The binder covers a patch of mixed helix, strand and loop on a bacterial protein of the pyridoxamine 5'-phosphate oxidase family. It is a 78-residue minibinder that meets this surface with two helices.

Target sequence: MLSDAQYPAANLNPHECWKLLGGTTQGRLAVSVHNKPDIFPVEFHAQNGKILVRTPQGEMLVELTINPSVAFEANGRSETSAWTVVVQGTARELQNWSEIDTAEQKAQRPWTPTAKGSFVEIVPTGITGRRRPIYAQEDAQE

Starting binder: SLKEKVERRRYRREIFKQRLEVYKRAAAQVAKNLGSPEDRELYGEILQLVINQQARLKKYEKELEELEEEYEEEKKKN

Computed backbone of the complex, before any changes:
């Protein structure tokens, strides 16, 4: 009678959301200026209830600097479920020395001469998440 | 090390320069059509980004110059 399509995603509490974000590095940042939205893929790190984004994308930086209200999304899969987390928050580009040096250390990646981009910090105003079971015959990784 | 700090800041200088060019190009693009109040407001906002970034770059260049002098002095001690 019931199929996997009839059991929609269950809501995740904020603690679960942050744990899931801590285990992944790829996401999407939604920005808008004068009611015109854009979405950009971003590399990120979630730590201490904030999101640090590293990006070479100048249009995103223009837009979020003009309007710092943003939404962030990441998704992923485990062996038994697929999940999506959305964070709403306020963004700003880090441009002073001390913040940039600190962000590079927190990024937990080797500094390299070819690393390019800017750091954007997102302070959350809300977080929601959903999880859905993966189909039993499709959850085997063989 | 002071060498790694100088190298890192040289790369950050290039990022700041690239950011300035992005803001300038964005301003030029919006300037092509300033018919609505929203477009004129956006243009002004981007021009402010250009002005702010120019000031940041100038300050950053001076700070980098000081750091490079410090590094050259350290090299003379070895």
């Amino acid at each position: 009678m019931l199929s996997d399509a009839q059991y929609p995603a269950a809501n995740l509490n904020p603690h679960e959301c942050w744990k899931l974000l801590g285990g992944t590095t790829q996401g999407r940042l939604a920005v808008s200026v004068h009611n015109k939205p854009d979405i950009f893929p971003v590399e990120f790190h979630a730590q201490n209830g904030k999101i640090l984004v590293r990006t070479p994308q100048g249009e995103m930086l223009v837009e979020l600097t003009i309007n710092p209200s943003v939404a962030f999304e990441a998704n992923g899969r485990s062996e038994t479920s697929a999940w999506t987390v959305v964070v709403q928050g306020t963004a700003r580009e880090l441009q002073n020395w001390s913040e940039i040096d600190t962000a590079e250390q927190k990024a937990q990646r080797p500094w390299t001469p070819t690393a390019k981009g800017s750091f954007v910090e997102i302070v959350p105003t809300g977080i929601t998440g959903r999880r859905r079971p993966i189909y039993a015959q499709e959850d085997a990784q063989e | 090390s002071l060498k790694e700090k100088v190298e890192r800041r040289r790369y950050r200088r290039e990022i700041f320069k690239q950011r300035l060019e992005v803001y300038k190009r964005a301003a030029a693009q919006v300037a092509k059509n300033l018919g609505s109040p929203e477009d004129r407001e956006l243009y002004g906002e981007i021009l402010q980004l250009v002005i702010n970034q120019q000031a940041r770059l100038k300050k950053y260049e001076k700070e980098l110059e000081e750091l490079e002098e410090e590094y050259e002095e350290e090299k003379k001690k070895n």

The binder's first helix lies across target Trp111, Glu104, Ile100 and Leu61, while its second runs from target His34 past Val62 and Ile66 to Trp97. All structures and binding effects here come from prediction, not measurement. Each trial mutates the template, meaning the leading binder at that point, and is compared with it.

## Trial 1: positions 38 and 60

Glutamine goes in place of Glu38, which grazes target His34, and leucine in place of Tyr60, which rests against target Trp97. For this variant, predicted binding probably persists unchanged, and the template stays. Gln38 remains marginal and Leu60 loses Trp97, so that ring contact seems dispensable here.

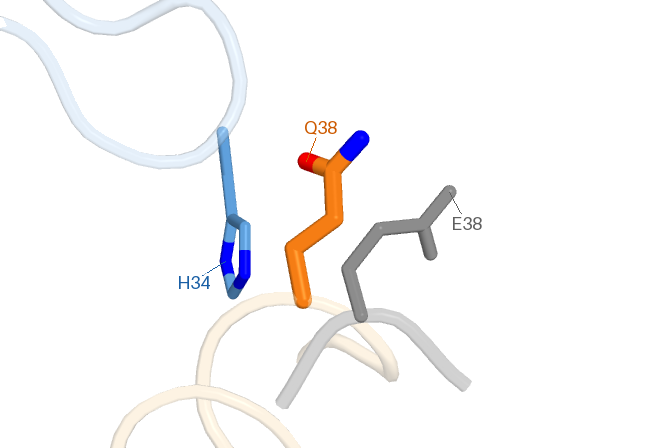
Glutamine in place of Glu38 near target His34, with the old side chain gray, the new one orange and target residues blue, as in all close-ups. Each close-up shows one of several predicted models, with close polar atoms joined by dashes; the text follows the consensus of the predictions, so the two can differ.

## Trial 2: positions 60 and 63

This variant has alanine in place of Tyr60 and tryptophan in place of Glu63. Both originals touch target Trp97, the glutamate also by a hydrogen bond. The predicted effect on binding is neutral, so neither is kept. Both positions lose contact, but the binder shifts and its Arg8 and Tyr11 reach Trp97, perhaps compensating.

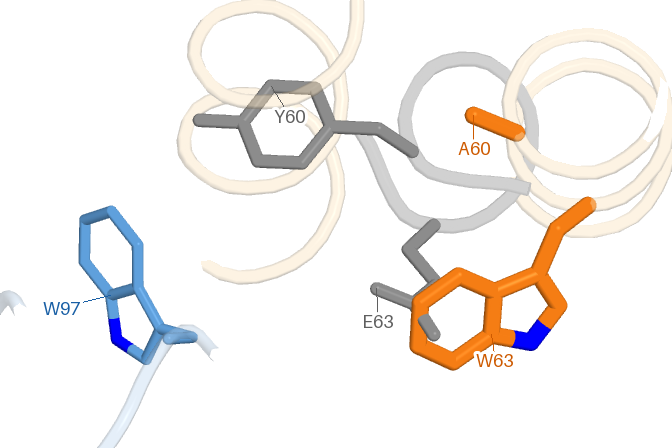
Alanine in place of Tyr60 and tryptophan in place of Glu63, with target Trp97.

## Trial 3: positions 26 and 45

Valine goes in place of Ala26, which skims target Val62, and aspartate in place of Glu45, which lies against target Ile66. Versus the template, this is probably the weaker binder in the prediction, and it is dropped. The modelled placement is too uncertain to explain why.

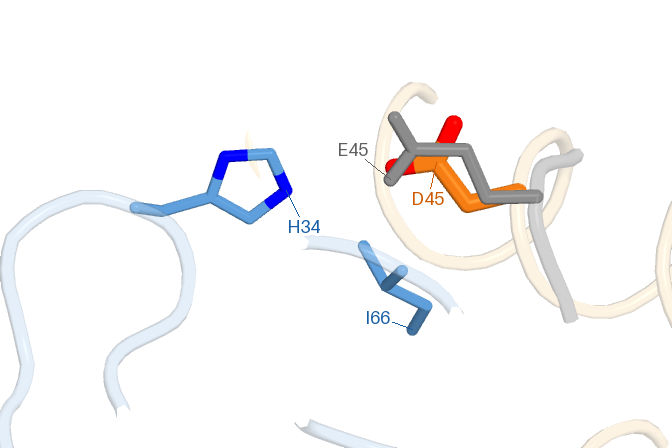
Aspartate in place of Glu45, with target His34 and Ile66.

## Trial 4: positions 7 and 38

The mutations are methionine in place of Glu7 and leucine in place of Glu38, which only brush target Trp111 and His34, respectively. Predicted binding probably persists unchanged, leaving the template as it is. Both nonpolar replacements settle against those rings, but binder Arg8 loses its salt bridge to target Glu104, possibly offsetting the gain.

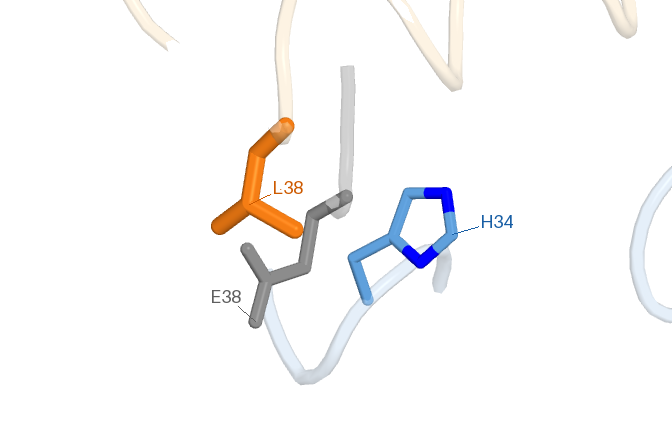
Leucine in place of Glu38, with target His34.

## Trial 5: positions 7 and 15

Aspartate goes in place of Glu7, at the edge of target Trp111, and phenylalanine in place of Ile15, which grazes target Gly117 and Ser118. The computed effect on binding is neutral, and neither is retained. Asp7 makes no lasting contact, while Phe15 covers both of its neighbours. Lost salt bridges to target Asp101 and Glu104 may cancel that extra packing.

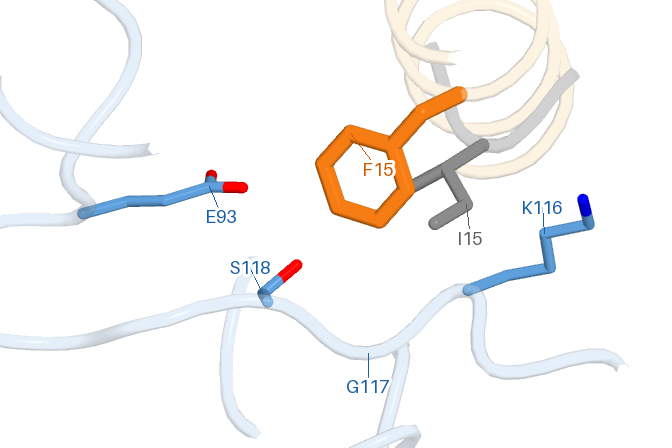
Phenylalanine in place of Ile15, with target Gly117 and Ser118.

## Trial 6: positions 11 and 38

Histidine goes in place of Tyr11, which contacts target Trp111 and Pro113, and aspartate in place of Glu38, near target His34. This variant is predicted to be about as good a binder as the template, which stays. His11 touches target Lys116 instead and Asp38 remains peripheral, suggesting that neither original is essential.

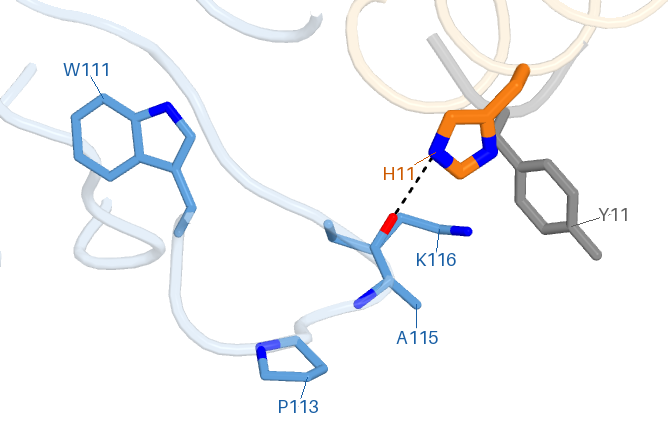
Histidine in place of Tyr11, with target Trp111, Pro113 and Lys116.

## Trial 7: positions 10, 46 and 60

This trial puts lysine in place of Arg10, leucine in place of Ile46 and phenylalanine in place of Tyr60. Arg10 has no stable partner, Ile46 skims target Val62 and Ile66, and Tyr60 meets target Trp97. Modelled binding probably holds level, and none is kept. Phe60 retains Trp97 and adds target Gln95, while the other two change little, as fits such conservative swaps.

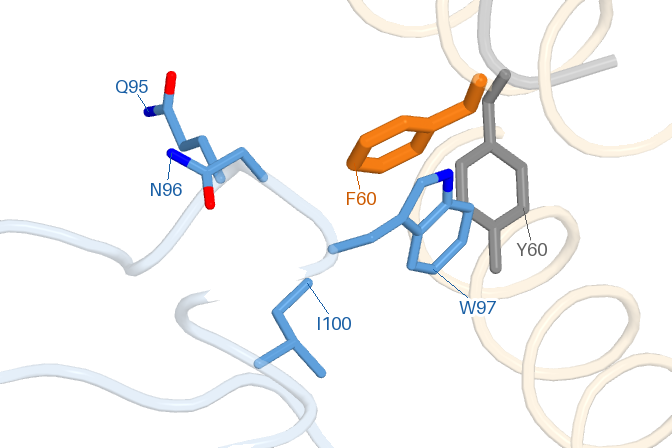
Phenylalanine in place of Tyr60, with target Gln95 and Trp97.

## Trial 8: positions 12 and 52

Tyrosine goes in place of Arg12, and arginine in place of Asn52, which has no steady partner. Arg12 touches target Ile100 and Phe119 and pairs with Glu104, but sits near the positive charge of target Arg54. The predicted effect on binding is an improvement, and both mutations enter the template.

Tyr12 hydrogen-bonds to Arg54 and Glu104 and lies against target Trp97 and Ile100, while Arg52 merely brushes target Thr65. A neutral side chain that can both donate and accept hydrogen bonds plausibly suits this mixed-charge site by removing repulsion, although the mutations are not tested separately.

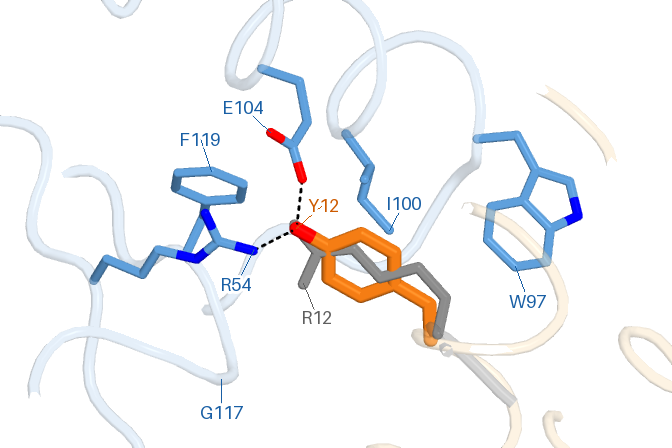
Tyrosine in place of Arg12, with target Arg54, Trp97, Ile100 and Glu104.

## Trial 9: positions 12, 22 and 60

The variant has arginine in place of Tyr12, isoleucine in place of Val22 and tryptophan in place of Tyr60. Tyr12 links target Arg54 and Glu104, Val22 covers target Gly58, and Tyr60 contacts target Trp97 and the Gln95 backbone. It is probably the weaker binder by prediction, so the template stands. Ile22 keeps Gly58, and Trp60 keeps its neighbours but loses the backbone hydrogen bond. Arg12 again approaches Arg54, making repulsion one likely contributor.

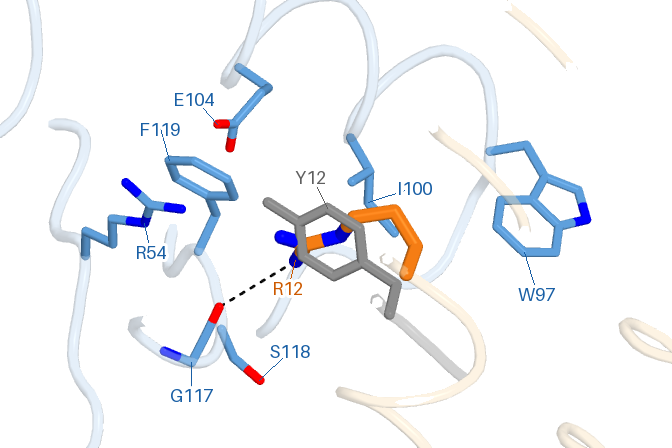
Arginine in place of Tyr12, with target Arg54 and Glu104.

## Trial 10: positions 22 and 59

Phenylalanine goes in place of Val22, over target Gly58, and glutamine in place of Lys59, which makes no lasting contact. Predicted binding probably improves, and both are carried forward. Phe22 spreads across target Gly58, Glu59 and Val62, while binder Gln59 stays unengaged. Glycine has no side chain, which may leave room for a ring to lie against this helix.

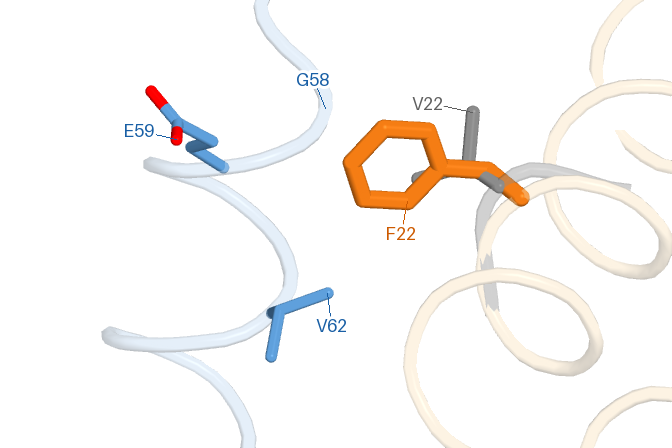
Phenylalanine in place of Val22, with target Gly58, Glu59 and Val62.

## Trial 11: positions 19 and 41

Leucine goes in place of Arg19, and threonine in place of Glu41, which rests against target His34. Arg19 touches target Leu61, forms a salt bridge with Glu93 and hydrogen-bonds to Ser118. The predicted effect on binding is neutral, and the template is unchanged. Leu19 keeps only Leu61, and Thr41 largely withdraws. Binder Arg56 takes over the Glu93 salt bridge, which may cushion the loss.

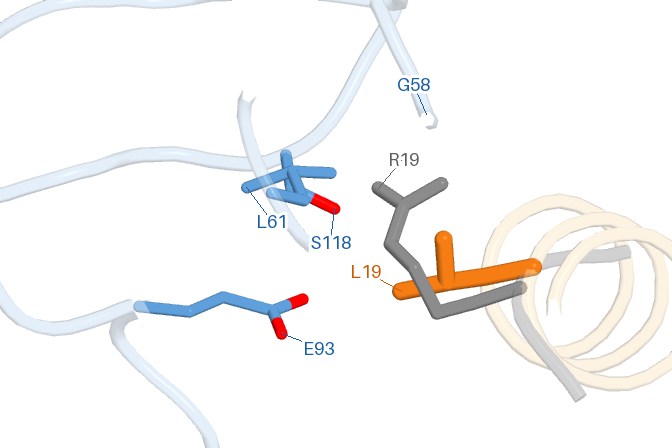
Leucine in place of Arg19, with target Leu61, Glu93 and Ser118.

## Trial 12: positions 12 and 19

Arginine goes in place of Tyr12, the partner of target Arg54 and Glu104, and asparagine in place of Arg19, which contacts target Leu61, Glu93 and Ser118. Versus the template, this is probably the weaker binder in the model, and it is set aside. Asn19 hydrogen-bonds to Glu93 and Ser118 but leaves Leu61. Arg12 pairs with Glu104 but forfeits the Arg54 bond, and its presence in another losing variant makes it the likelier cause.

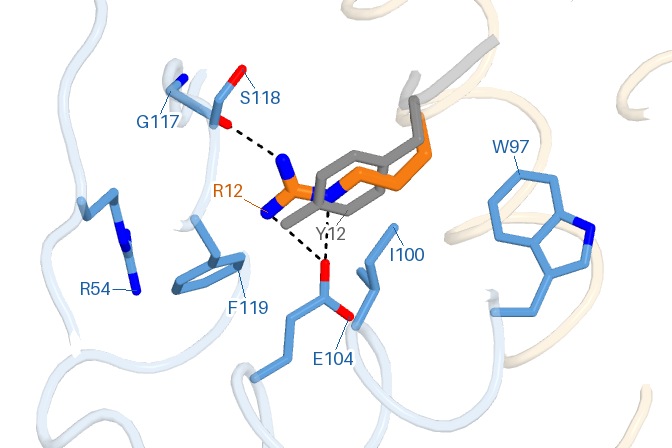
Arginine in place of Tyr12, with target Arg54, Glu104 and Phe119.

## Trial 13: positions 19 and 45

This variant has phenylalanine in place of Arg19, which bonds to target Glu93 and Ser118, and tryptophan in place of Glu45, which hydrogen-bonds to target His34 and touches Ile66. Predicted binding probably deteriorates, so neither is kept. Phe19 meets target Pro56, Gly58 and Leu61, and Trp45 retains only Ile66. The lost His34 bond may matter, as may binder Phe22 slipping off target Val62.

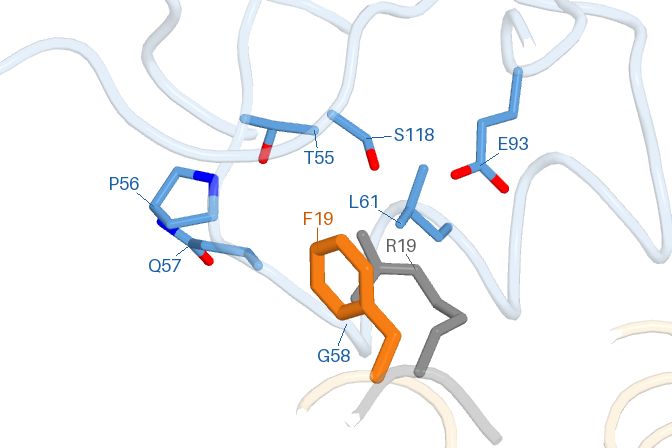
Phenylalanine in place of Arg19, with target Pro56, Gly58 and Leu61.

## Trial 14: positions 9, 19 and 41

Tryptophan goes in place of Arg9, asparagine in place of Arg19 and threonine in place of Glu41. On the target, Arg9 contacts Trp97 and Asp101, Arg19 contacts Leu61, Glu93 and Ser118, and Glu41 contacts His34. The computed effect on binding is an improvement, and all three join the template.

Trp9 lies against Trp97 and hydrogen-bonds to Asp101, Asn19 keeps the Ser118 bond, and Thr41 only grazes His34. Binder Tyr12, Phe16 and Ile46 gain nonpolar contacts, so the benefit may come from better overall seating.

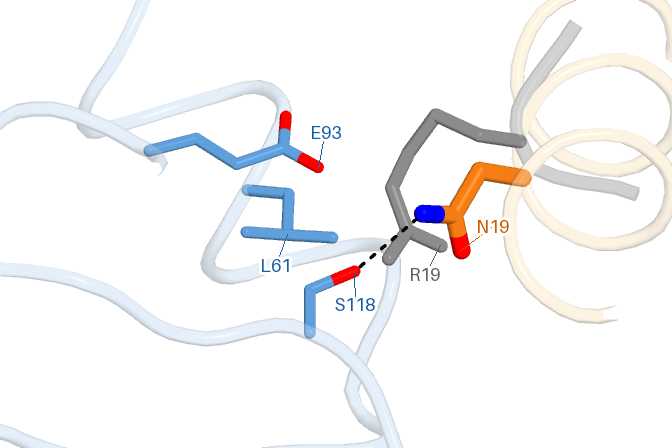
Asparagine in place of Arg19, with target Leu61, Glu93 and Ser118.

## Trial 15: positions 16, 23 and 45

The mutations are histidine in place of Phe16, tryptophan in place of Tyr23 and aspartate in place of Glu45. On the target, Phe16 touches Trp97 and Ile100, Tyr23 touches Val62, and Glu45 touches Ile66 and bonds to His34. This variant is predicted to be a much weaker binder and is discarded.

His16 leaves both nonpolar partners, and the shorter Asp45 loses the His34 bond. Trp23 adds target Leu61, but binder Ile46 and Leu49 lose Val62. Weakened packing at both sites probably contributes, though no single mutation can be blamed.

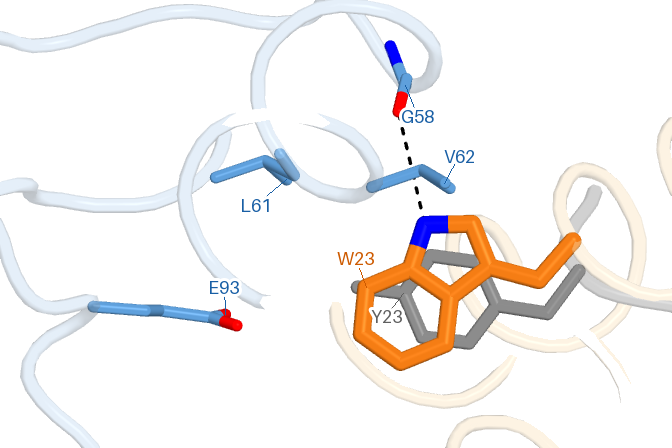
Tryptophan in place of Tyr23, with target Leu61 and Val62.

## Trial 16: positions 52 and 56

Leucine goes in place of Arg52, which skims target Thr65, and lysine in place of Arg56, which pairs with target Glu93 and touches Gln95. Predicted binding probably persists unchanged, and the template stays. Leu52 makes no stable contact and Lys56 keeps only Gln95, so the Glu93 salt bridge again appears optional.

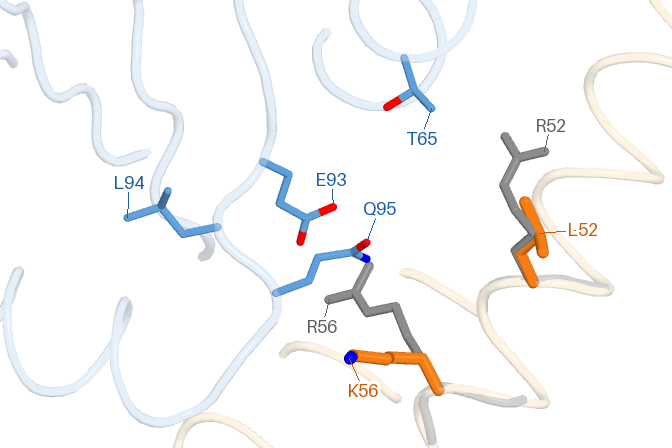
Lysine in place of Arg56 and leucine in place of Arg52, with target Thr65, Glu93 and Gln95.

## Trial 17: positions 9 and 55

Alanine goes in place of Trp9, which contacts target Trp97 and Asp101, and aspartate in place of Ala55, which has no steady partner. The predicted effect on binding is an improvement, and both are adopted. Ala9 still touches Trp97, and Asp55 remains unengaged. Binder Lys5 and Arg8 now reach Trp97, with Lys5 also pairing with Asp101, so removing bulk may make room for them.

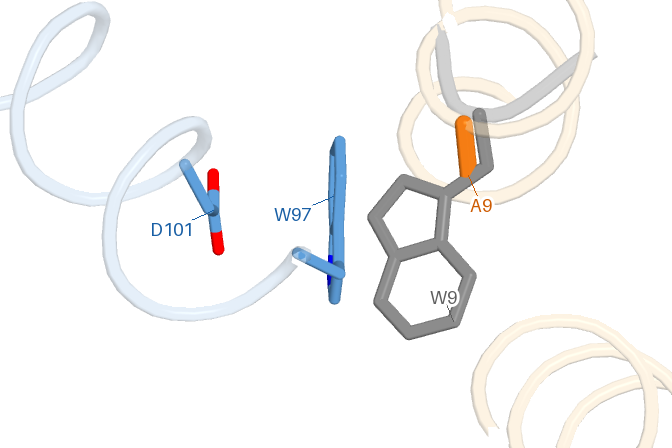
Alanine in place of Trp9, with target Trp97 and Asp101.

## Trial 18: positions 18, 31 and 63

This trial puts glutamate in place of Gln18, glycine in place of Ala31 and valine in place of Glu63. Only Glu63 consistently engages the target, touching Asn96 and hydrogen-bonding to the Trp97 backbone. The variant is probably the weaker binder by prediction and is not kept. Val63 touches Trp97 but cannot make that bond, while the other two remain out of contact. Glycine may also destabilize the first helix.

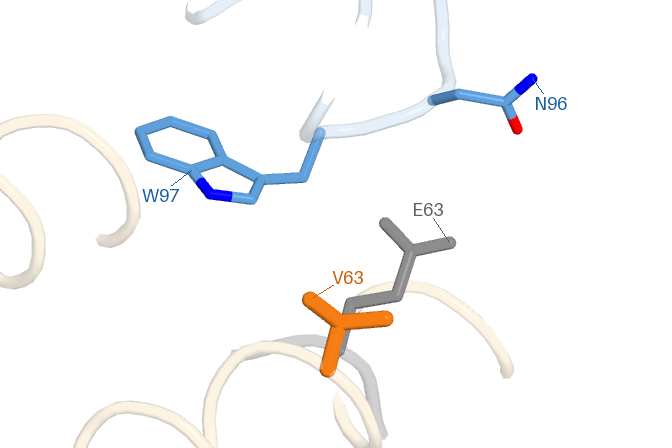
Valine in place of Glu63, with target Asn96 and Trp97.

## Trial 19: positions 9, 45 and 63

Valine goes in place of Ala9, beside target Trp97, with leucine in place of both Glu45 and Glu63, which hydrogen-bond to target His34 and the Trp97 backbone. Predicted binding probably deteriorates, and the template stands. Val9 and Leu63 touch Trp97 and Leu45 touches target Ile66, but both hydrogen bonds vanish, along with the salt bridge from binder Lys5 to target Asp101. Nonpolar contact apparently fails to replace them.

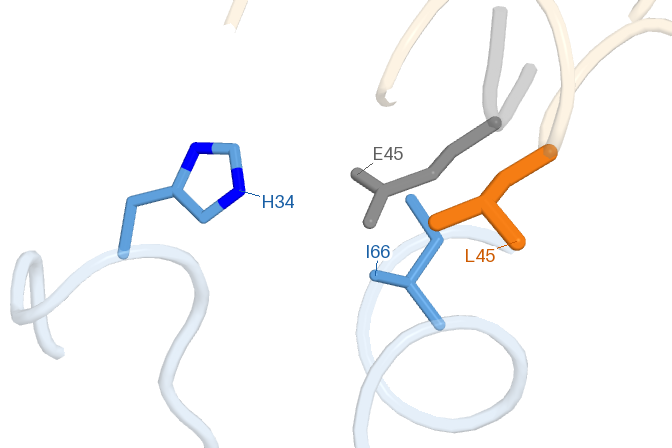
Leucine in place of Glu45, with target His34 and Ile66.

## What this target wants

The best design is the template from trial 17, which has a confidently modelled interface and is predicted to bind far better than the starting binder. It carries Ala9, Tyr12, Asn19, Phe22, Thr41, Arg52, Asp55 and Gln59.

Final binder: SLKEKVERARYYREIFKQNLEFYKRAAAQVAKNLGSPEDRTLYGEILQLVIRQQDRLKQYEKELEELEEEYEEEKKKN

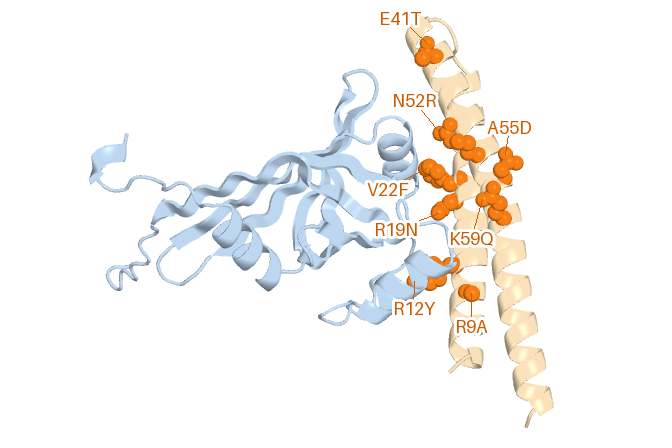
The final complex, with the target pale blue, the binder pale orange and side chains that differ from the start as orange spheres.

Since mutations come in groups, individual preferences are inferences. On the binder's first helix, the predictions favor tyrosine at 12 to link target Arg54 and Glu104, phenylalanine at 16 against target Ile100, and aromatic rings at 22 and 23 over the target's Gly58 to Val62 stretch. They favor a small residue at 9, with basic residues at 5 and 8 reaching target Trp97 and Asp101. Asparagine suffices at 19, bonding to target Ser118.

On the second helix, they favor glutamate at 45 for target His34, and nonpolar side chains at 46 and 49 against target Val62. Glutamate at 63 suits the target Trp97 backbone in the final pose, although the starting binder tolerates its loss with a shift. Positions 7, 38 and 60 appear more forgiving.

The predictions argue against arginine at 12, histidine at 16 and nonpolar aliphatic residues at 63. They also discourage replacing Glu45, since every variant that does so is computed to bind more weakly.